The target is a peptidyl-prolyl cis-trans isomerase from Actinomycetospora.

Target sequence: MAVTVENTDDLTRAPGASVTPDTLPNDLDVTDLVVGGGNEAGPRDTVQVQYQGIRVSDGGEFDSSWTRGGQPVEFPLSGVIDGFKLGISGMREGGRRVLVVPPHQGYGARGVPPVIPANAHLVFVVDLVKVN

Starting nanobody (VHH), numbered sequentially: EVQLLESGGGEVQPGGSLRLSCAASGFTIRRYIMSWYRQAPGKQREWVSTILGRGSTLYAESVKGRFTISRDNAKNTLYLQMSSLRAEDTAVYYCAKVEYEFGDKRVKEPVYWGQGTLVTVKP

The predicted pose of the binder on its target:
């Protein structure tokens, strides 16, 4: 599975992520595009992020904080899917990561109909804007 | 203030066509996931179609090939073009702004609804 990202290191712009079908990972796959210099996120922290979400199955963007006015979204990491918790933990403010989330660390067999199908691999590109 | 105002419903013969409109105010329709739902008498509201922020579309199996969701960004208006209408399509049709919080374990759906517009397909 290959993920291509536009605006890779320009955190003022939405990433243009796309996927090339290939072998799907069984566990979370994390790639740092930009390593931030600020506070580090821990697994019990509350974070503010920008994100882009892509369904691997059809390459379609299912959501983006960038298209909803470009404002960061706040998440307590104790309340997010495992892929987010594990993928964002260890990021520093100002960083950008690509997360390839398998279904068991995402929305599982249930999905989020009609937008996220059952057993979906998802790609998130996440910018860590602020910890706490 | 978010407002969604549906129009275009009415009576139609089987096999006929209608176009529903949903005028939106208080937000820019292009930036959000927008959906059509319908509720037949005595039934639960059911999903019909969704258009995503970048314009890709999803359809319930029962309407696929017959209904087309679209939007006009300049008019801030969502549309549902219905064709090959059948008696089972009779329902009140609702426009909805759906706000997902993807990433959250419990996907929160603060949904804003319009008033609905009645579509009646004559026997």
């Amino acid at each position: 599975m290959a993920v291509t990202v536009e605006n890779t290191d320009d955190l003022t712009r939405a990433p243009g992520a796309s996927v090339t079908p290939d072998t799907l990972p069984n566990d979370l796959d994390v790639t740092d595009l930009v390593v931030g210099g600020g506070n580090e996120a821990g697994p019990r922290d509350t974070v503010q992020v920008q994100y882009q979400g892509i369904r691997v199955s059809d390459g379609g963007e299912f959501d983006s904080s960038w298209t909803r006015g470009g404002q960061p979204v706040e998440f307590p990491l104790s309340g997010v899917i495992d892929g987010f918790k594990l993928g964002i933990s260890g990021m520093r403010e100002g960083g950008r990561r690509v997360l390839v989330v398998p279904p068991h660390q995402g929305y599982g067999a249930r999905g989020v109909p009609p937008v996220i199908p059952a057993n979906a691999h998802l790609v998130f590109v996440v910018d860590l804007v602020k910890v706490n | 203030e978010v407002q969604l105002l549906e129009s275009g419903g009415g009576e139609v013969q089987p096999g006929g066509s209608l176009r529903l409109s949903c005028a939106a105010s208080g937000f820019t329709i292009r930036r959000y996931i927008m959906s059509w739902y319908r509720q037949a008498p005595g039934k639960q509201r059911e999903w019909v179609s969704t258009i995503l922020g970048r314009g890709s579309t999803l359809y319930a199996e029962s309407v696929k090939g017959r209904f087309t969701i679209s939007r006009d960004n300049a008019k801030n208006t969502l549309y549902l073009q219905m064709s090959s209408l059948r008696a089972e399509d009779t329902a009140v049709y609702y426009c909805a702004k759906v706000e997902y919080e993807f990433g959250d374990k419990r996907v929160k759906e603060p949904v804003y609804w319009g008033q609905g517009t009645l579509v009646t397909v004559k026997p």

All structures and binding outcomes here are predictions, with no measurements behind them.

The first variant, F102→Y in the binder's CDR3, is predicted to impair binding. In the parent sequence, F102 lies against target F62, D63, V112, V115 and I116, a largely nonpolar group. The variant cannot be placed reliably on the target, which suggests that the added hydroxyl lacks room or a hydrogen-bond partner. F102 is retained.

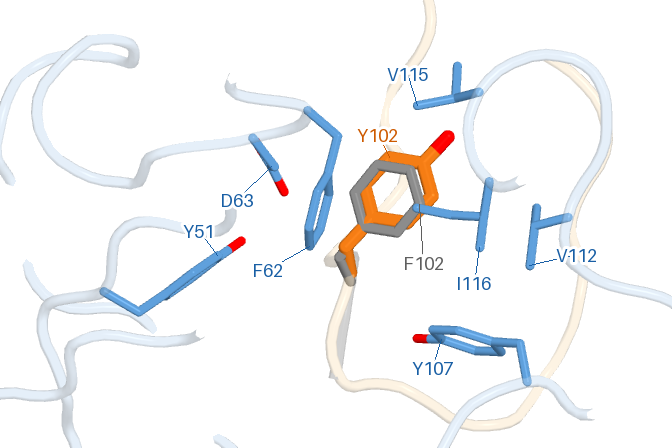
F102→Y with target F62, D63, V112, V115 and I116, showing the old side chain in gray, the new one in orange and target residues in blue. Only one of the repeated predictions is pictured each time, with dashes for its possible hydrogen bonds; only those that persist from model to model count as bonds in the text.

Combining L52→I in CDR2 with E101→D in CDR3 gives a predicted loss. L52 rests against target V115, while E101 only grazes target V73, F75 and Y107. Both substitutions preserve chemical character but alter branching or reach. With no dependable model of the complex, neither can be singled out, and both are dropped.

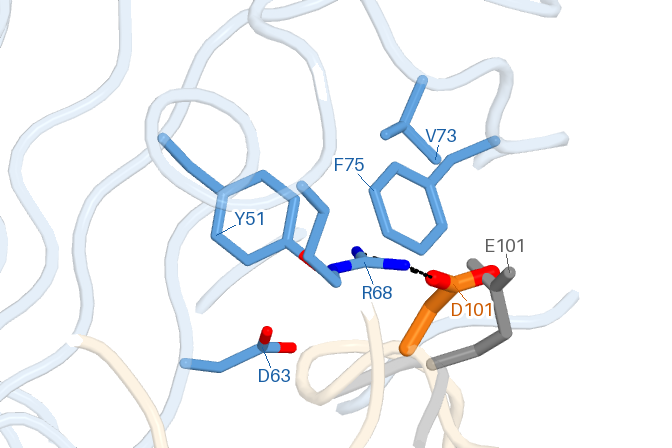
E101→D with target R68, V73 and F75.

The variant with I33→M in CDR1 and K105→M in CDR3 is far less likely to bind, by the model. I33 has only marginal contact with target F62, whereas K105 lies along target G79 and V80 and forms a main-chain hydrogen bond with G79. Methionine could in principle keep that bond, so lost charge or altered packing at position 33 may matter, but the variant's binding mode is unresolved. The parent sequence stands.

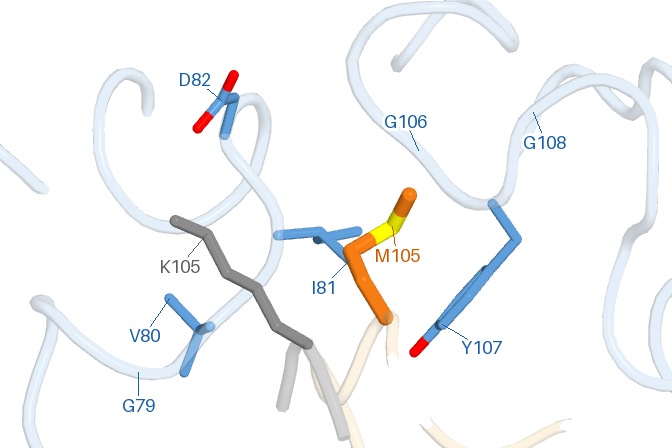
K105→M with target G79, V80, I81 and D82.

Pairing I33→M with F102→V is predicted to be severely damaging, and no trustworthy complex emerges. Valine is probably too short to span target F62 and the V112–I116 loop as phenylalanine does. The methionine near target F62 may also contribute, and neither substitution is kept.

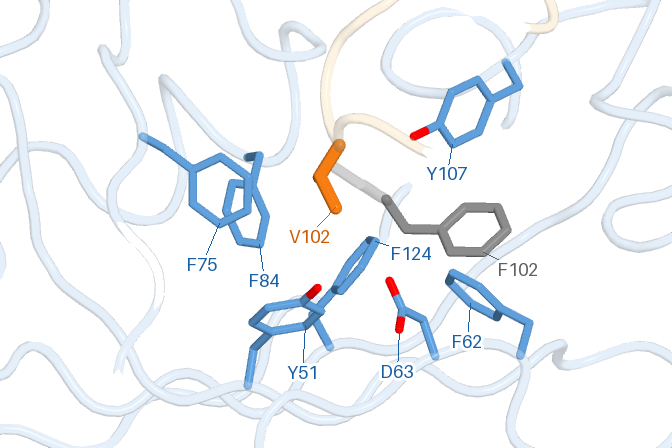
F102→V with target Y51, F62, D63 and Y107.

R54→G in CDR2 together with D104→Y in CDR3 produces a large predicted gain. Glycine gives up the salt bridge from R54 to target E61, leaving only faint contact with target E61 and T67. Y104 preserves the hydrogen bond from its backbone to target Y107, adds one to the backbone of target E74, and lays its ring against target F75 and P76. Nearby, binder K105 loses its packing against target G79. Tyrosine's combination of a broad ring and a polar tip plausibly outweighs these losses, although the two substitutions are not tested separately. Both enter the parent sequence.

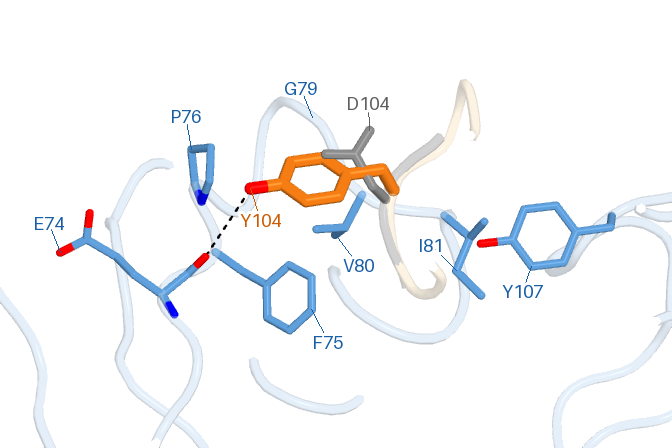
D104→Y with target E74, F75, P76 and Y107.

On this new parent, Y100→W with F102→I is predicted to impair binding sharply. The original CDR3 rings both contact target V112 and V115. Tryptophan adds bulk at one position while isoleucine replaces a flat ring with a branched chain at the other. Either could spoil the fit, but the model gives no reliable arrangement to examine, and the pair is discarded.

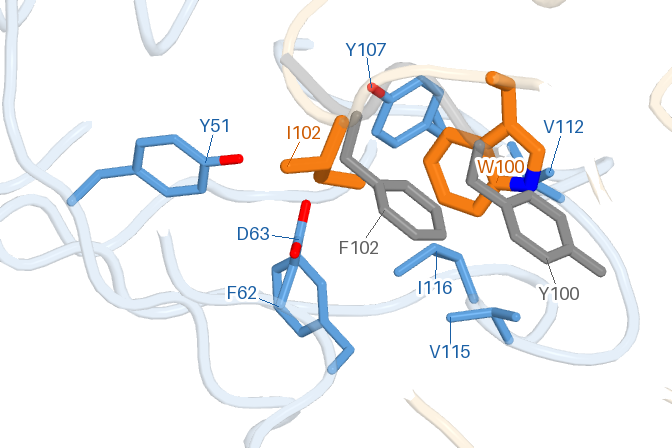
Y100→W and F102→I with target F62, V112, V115 and I116.

S56→K in CDR2 combined with F102→I also brings a large predicted loss, again without a credible bound structure. S56 sits at the fringe of the interface near target E61, where a positive charge might seem suitable. The recurrence of F102→I points toward loss of the ring as a cause, without isolating it. The parent is unchanged.

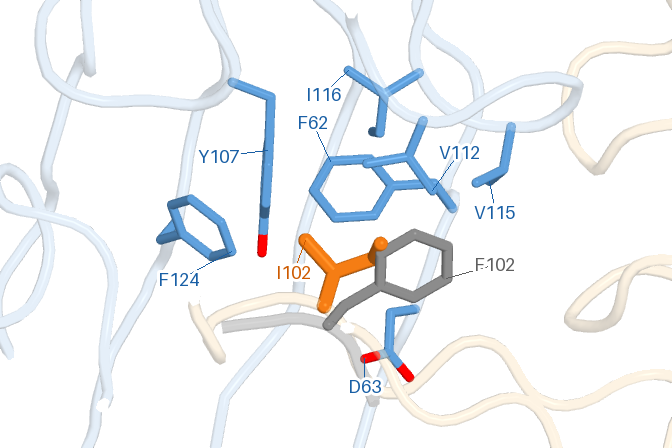
F102→I with target F62, D63, V112, V115 and I116.

G103→Y in CDR3 is predicted to be damaging. The backbone hydrogen bonds from this position to target I81 and Y107 persist, and the new ring reaches target Y51, V73, F75 and F84. However, binder Y104 loses both its hydrogen bond to target E74 and its contact with target P76. The added ring appears to gain its contacts at its neighbour's expense, and glycine may also suit the loop's geometry better. G103 stays.

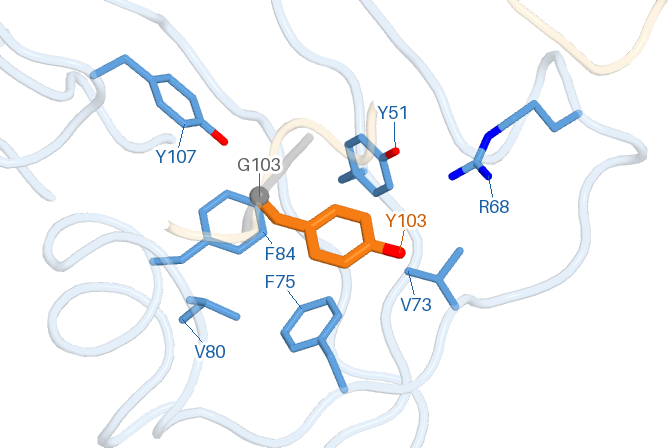
G103→Y with target Y51, V73, F75 and F84.

With Y100→G and E109→R, both in CDR3, the nanobody is much less likely to bind, by the model. Position 100 no longer covers target V112 and V115 and only skims target D63 and R68. Position 109 remains peripheral, shifting from target V112 and P113 toward P113 and P114. Binder E101 gains a salt bridge with target R68, and F102 gains a backbone hydrogen bond to target D63 and contact with target Y107. These additions apparently cannot replace the missing ring, and the variant is set aside.

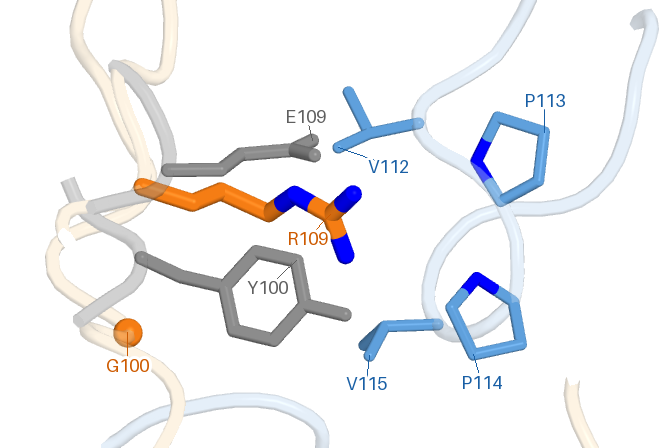
Y100→G and E109→R with target V112, P113, P114 and V115.

G53→P in CDR2 is predicted to be tolerated, with essentially no change. Glycine and proline each make only glancing contact with target T67, so the more rigid residue seems neither to add nor to disturb anything important. The parent keeps glycine.

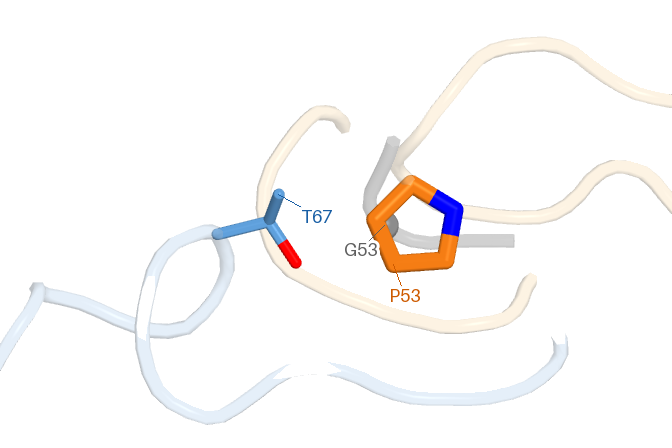
G53→P with target T67.

E109→R alone is predicted to improve binding. Where glutamate merely brushes target V112 and P113, arginine donates a hydrogen bond to the backbone of P113. A proline backbone offers only a carbonyl acceptor, which suits arginine's long, donor-rich side chain. Binder L58 also comes into contact with target R55. R109 is carried forward, and its benefit here implicates Y100→G in the earlier paired loss.

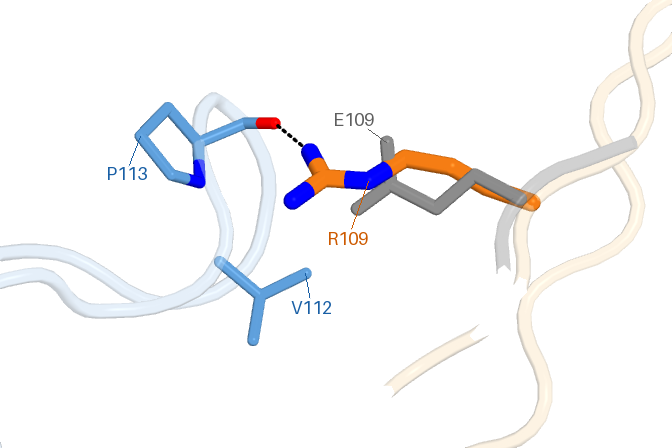
E109→R with target V112 and P113.

For L58→F in CDR2, the result is a predicted loss. Phenylalanine maintains leucine's contact with target R55 and adds one with target P114, so the contacts do not explain the outcome. Leucine remains in the parent sequence.

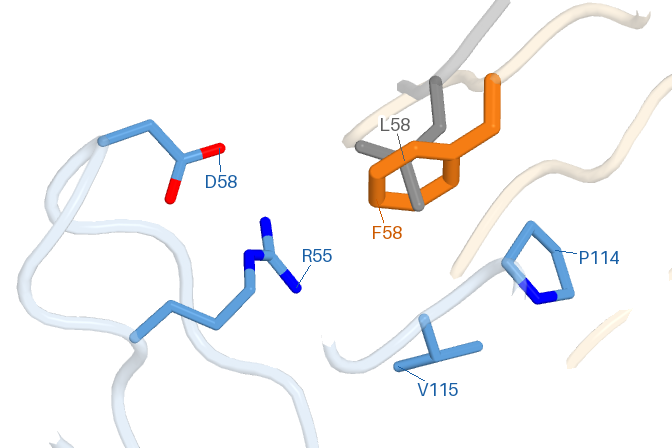
L58→F with target R55 and P114.

Y100→F together with G103→Y is predicted to be strongly damaging. F100 leaves target V112 and V115 and makes only slight contact with target D63 and R68. Y103 again meets target Y51, V73, F75 and F84, while Y104 again loses its interactions with target E74 and P76. Binder L58 also separates from target R55. The loss exceeds that of G103→Y alone, hinting that the Y100 hydroxyl helps position its ring, though the parents differ. Neither substitution is adopted.

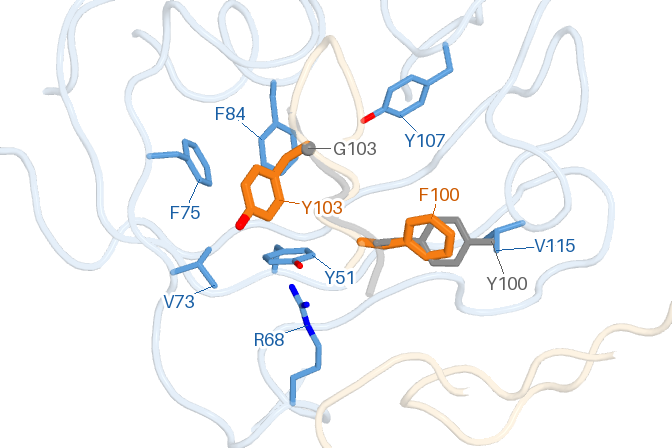
Y100→F and G103→Y with target Y51, V73, F75, F84 and V115.

I29→V in CDR1 leaves predicted binding about the same. Neither residue contacts the target consistently. Contacts from binder L52 to target F62 and from L58 to target R55 disappear, suggesting that these two contribute little. I29 is retained.

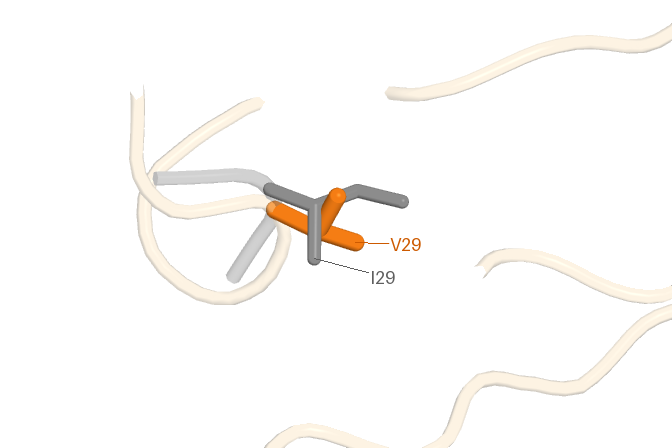
I29→V, with no target residue near enough to be drawn.

F102→K makes the nanobody far less likely to bind, by the model, and no well-defined complex is obtained. Lysine would bring a charge into the site that the ring occupies among target F62, V112, V115 and I116. The cost of burying it probably exceeds any attraction to target D63. The parent keeps F102.

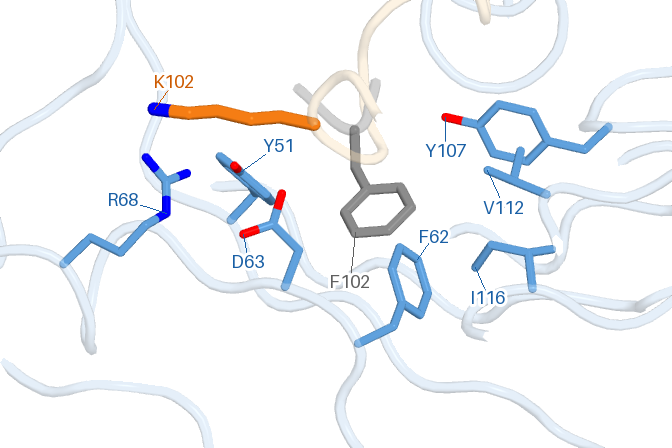
F102→K with target F62, D63, V112 and I116.

P110→K in CDR3 is predicted to be advantageous. Neither proline nor lysine makes a lasting contact with the target, and binder R109 loses its hydrogen bond to target P113, so the contacts do not account for the gain. A change in loop flexibility or overall charge is possible. K110 joins the parent sequence.

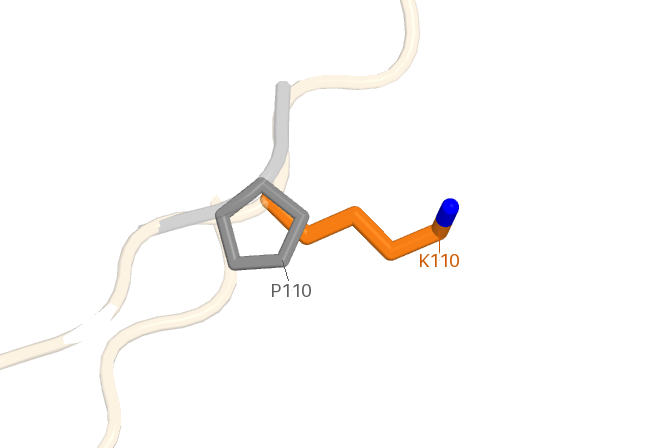
P110→K, with no target residue near enough to be drawn.

The best design overall carries R54→G, D104→Y, E109→R and P110→K. It shows a large predicted gain over the starting nanobody, and its interface is modelled with confidence.

Final sequence: EVQLLESGGGEVQPGGSLRLSCAASGFTIRRYIMSWYRQAPGKQREWVSTILGGGSTLYAESVKGRFTISRDNAKNTLYLQMSSLRAEDTAVYYCAKVEYEFGYKRVKRKVYWGQGTLVTVKP

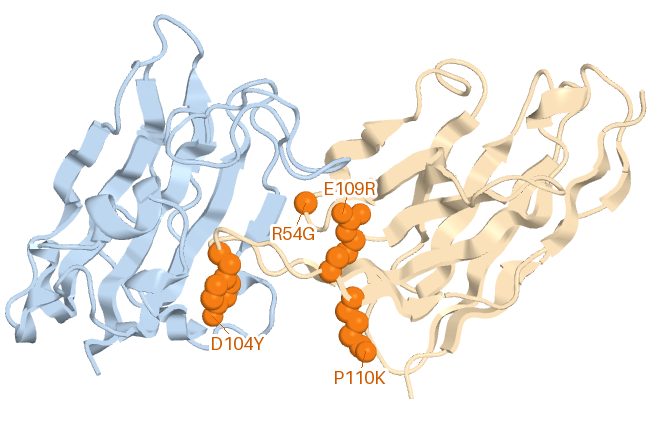
The final complex, with the target in pale blue, the binder in pale orange and side chains that differ from the start as orange spheres.

The predictions favor a binder whose CDR3 presents aromatic rings to the target's nonpolar patches. Tyrosine at 100 covers target V112 and V115, and phenylalanine at 102 bridges target F62 and the V112–I116 loop. Tyrosine at 104, favored together with glycine at 54, lies against target F75 and P76 and hydrogen-bonds to the E74 backbone. The binder's main chain at 103, 104 and 105 secures the loop through hydrogen bonds to target I81, Y107 and G79. Around this core, nonpolar side chains extend the interface: binder V107 meets target Y107 and V112, W47 meets target P114, and L52 meets target F62 and V115. Arginine at 109 and lysine at 110 are also preferred, although neither holds a steady target contact in the final complex.

The predictions argue against a hydroxyl or charge at 102, and every variant with an aliphatic residue there or a replacement for Y100 fares poorly, though always alongside a second substitution. They also favor glycine over tyrosine at 103 and leucine over phenylalanine at 58: at both positions, the larger side chain touches more of the target yet lowers predicted binding.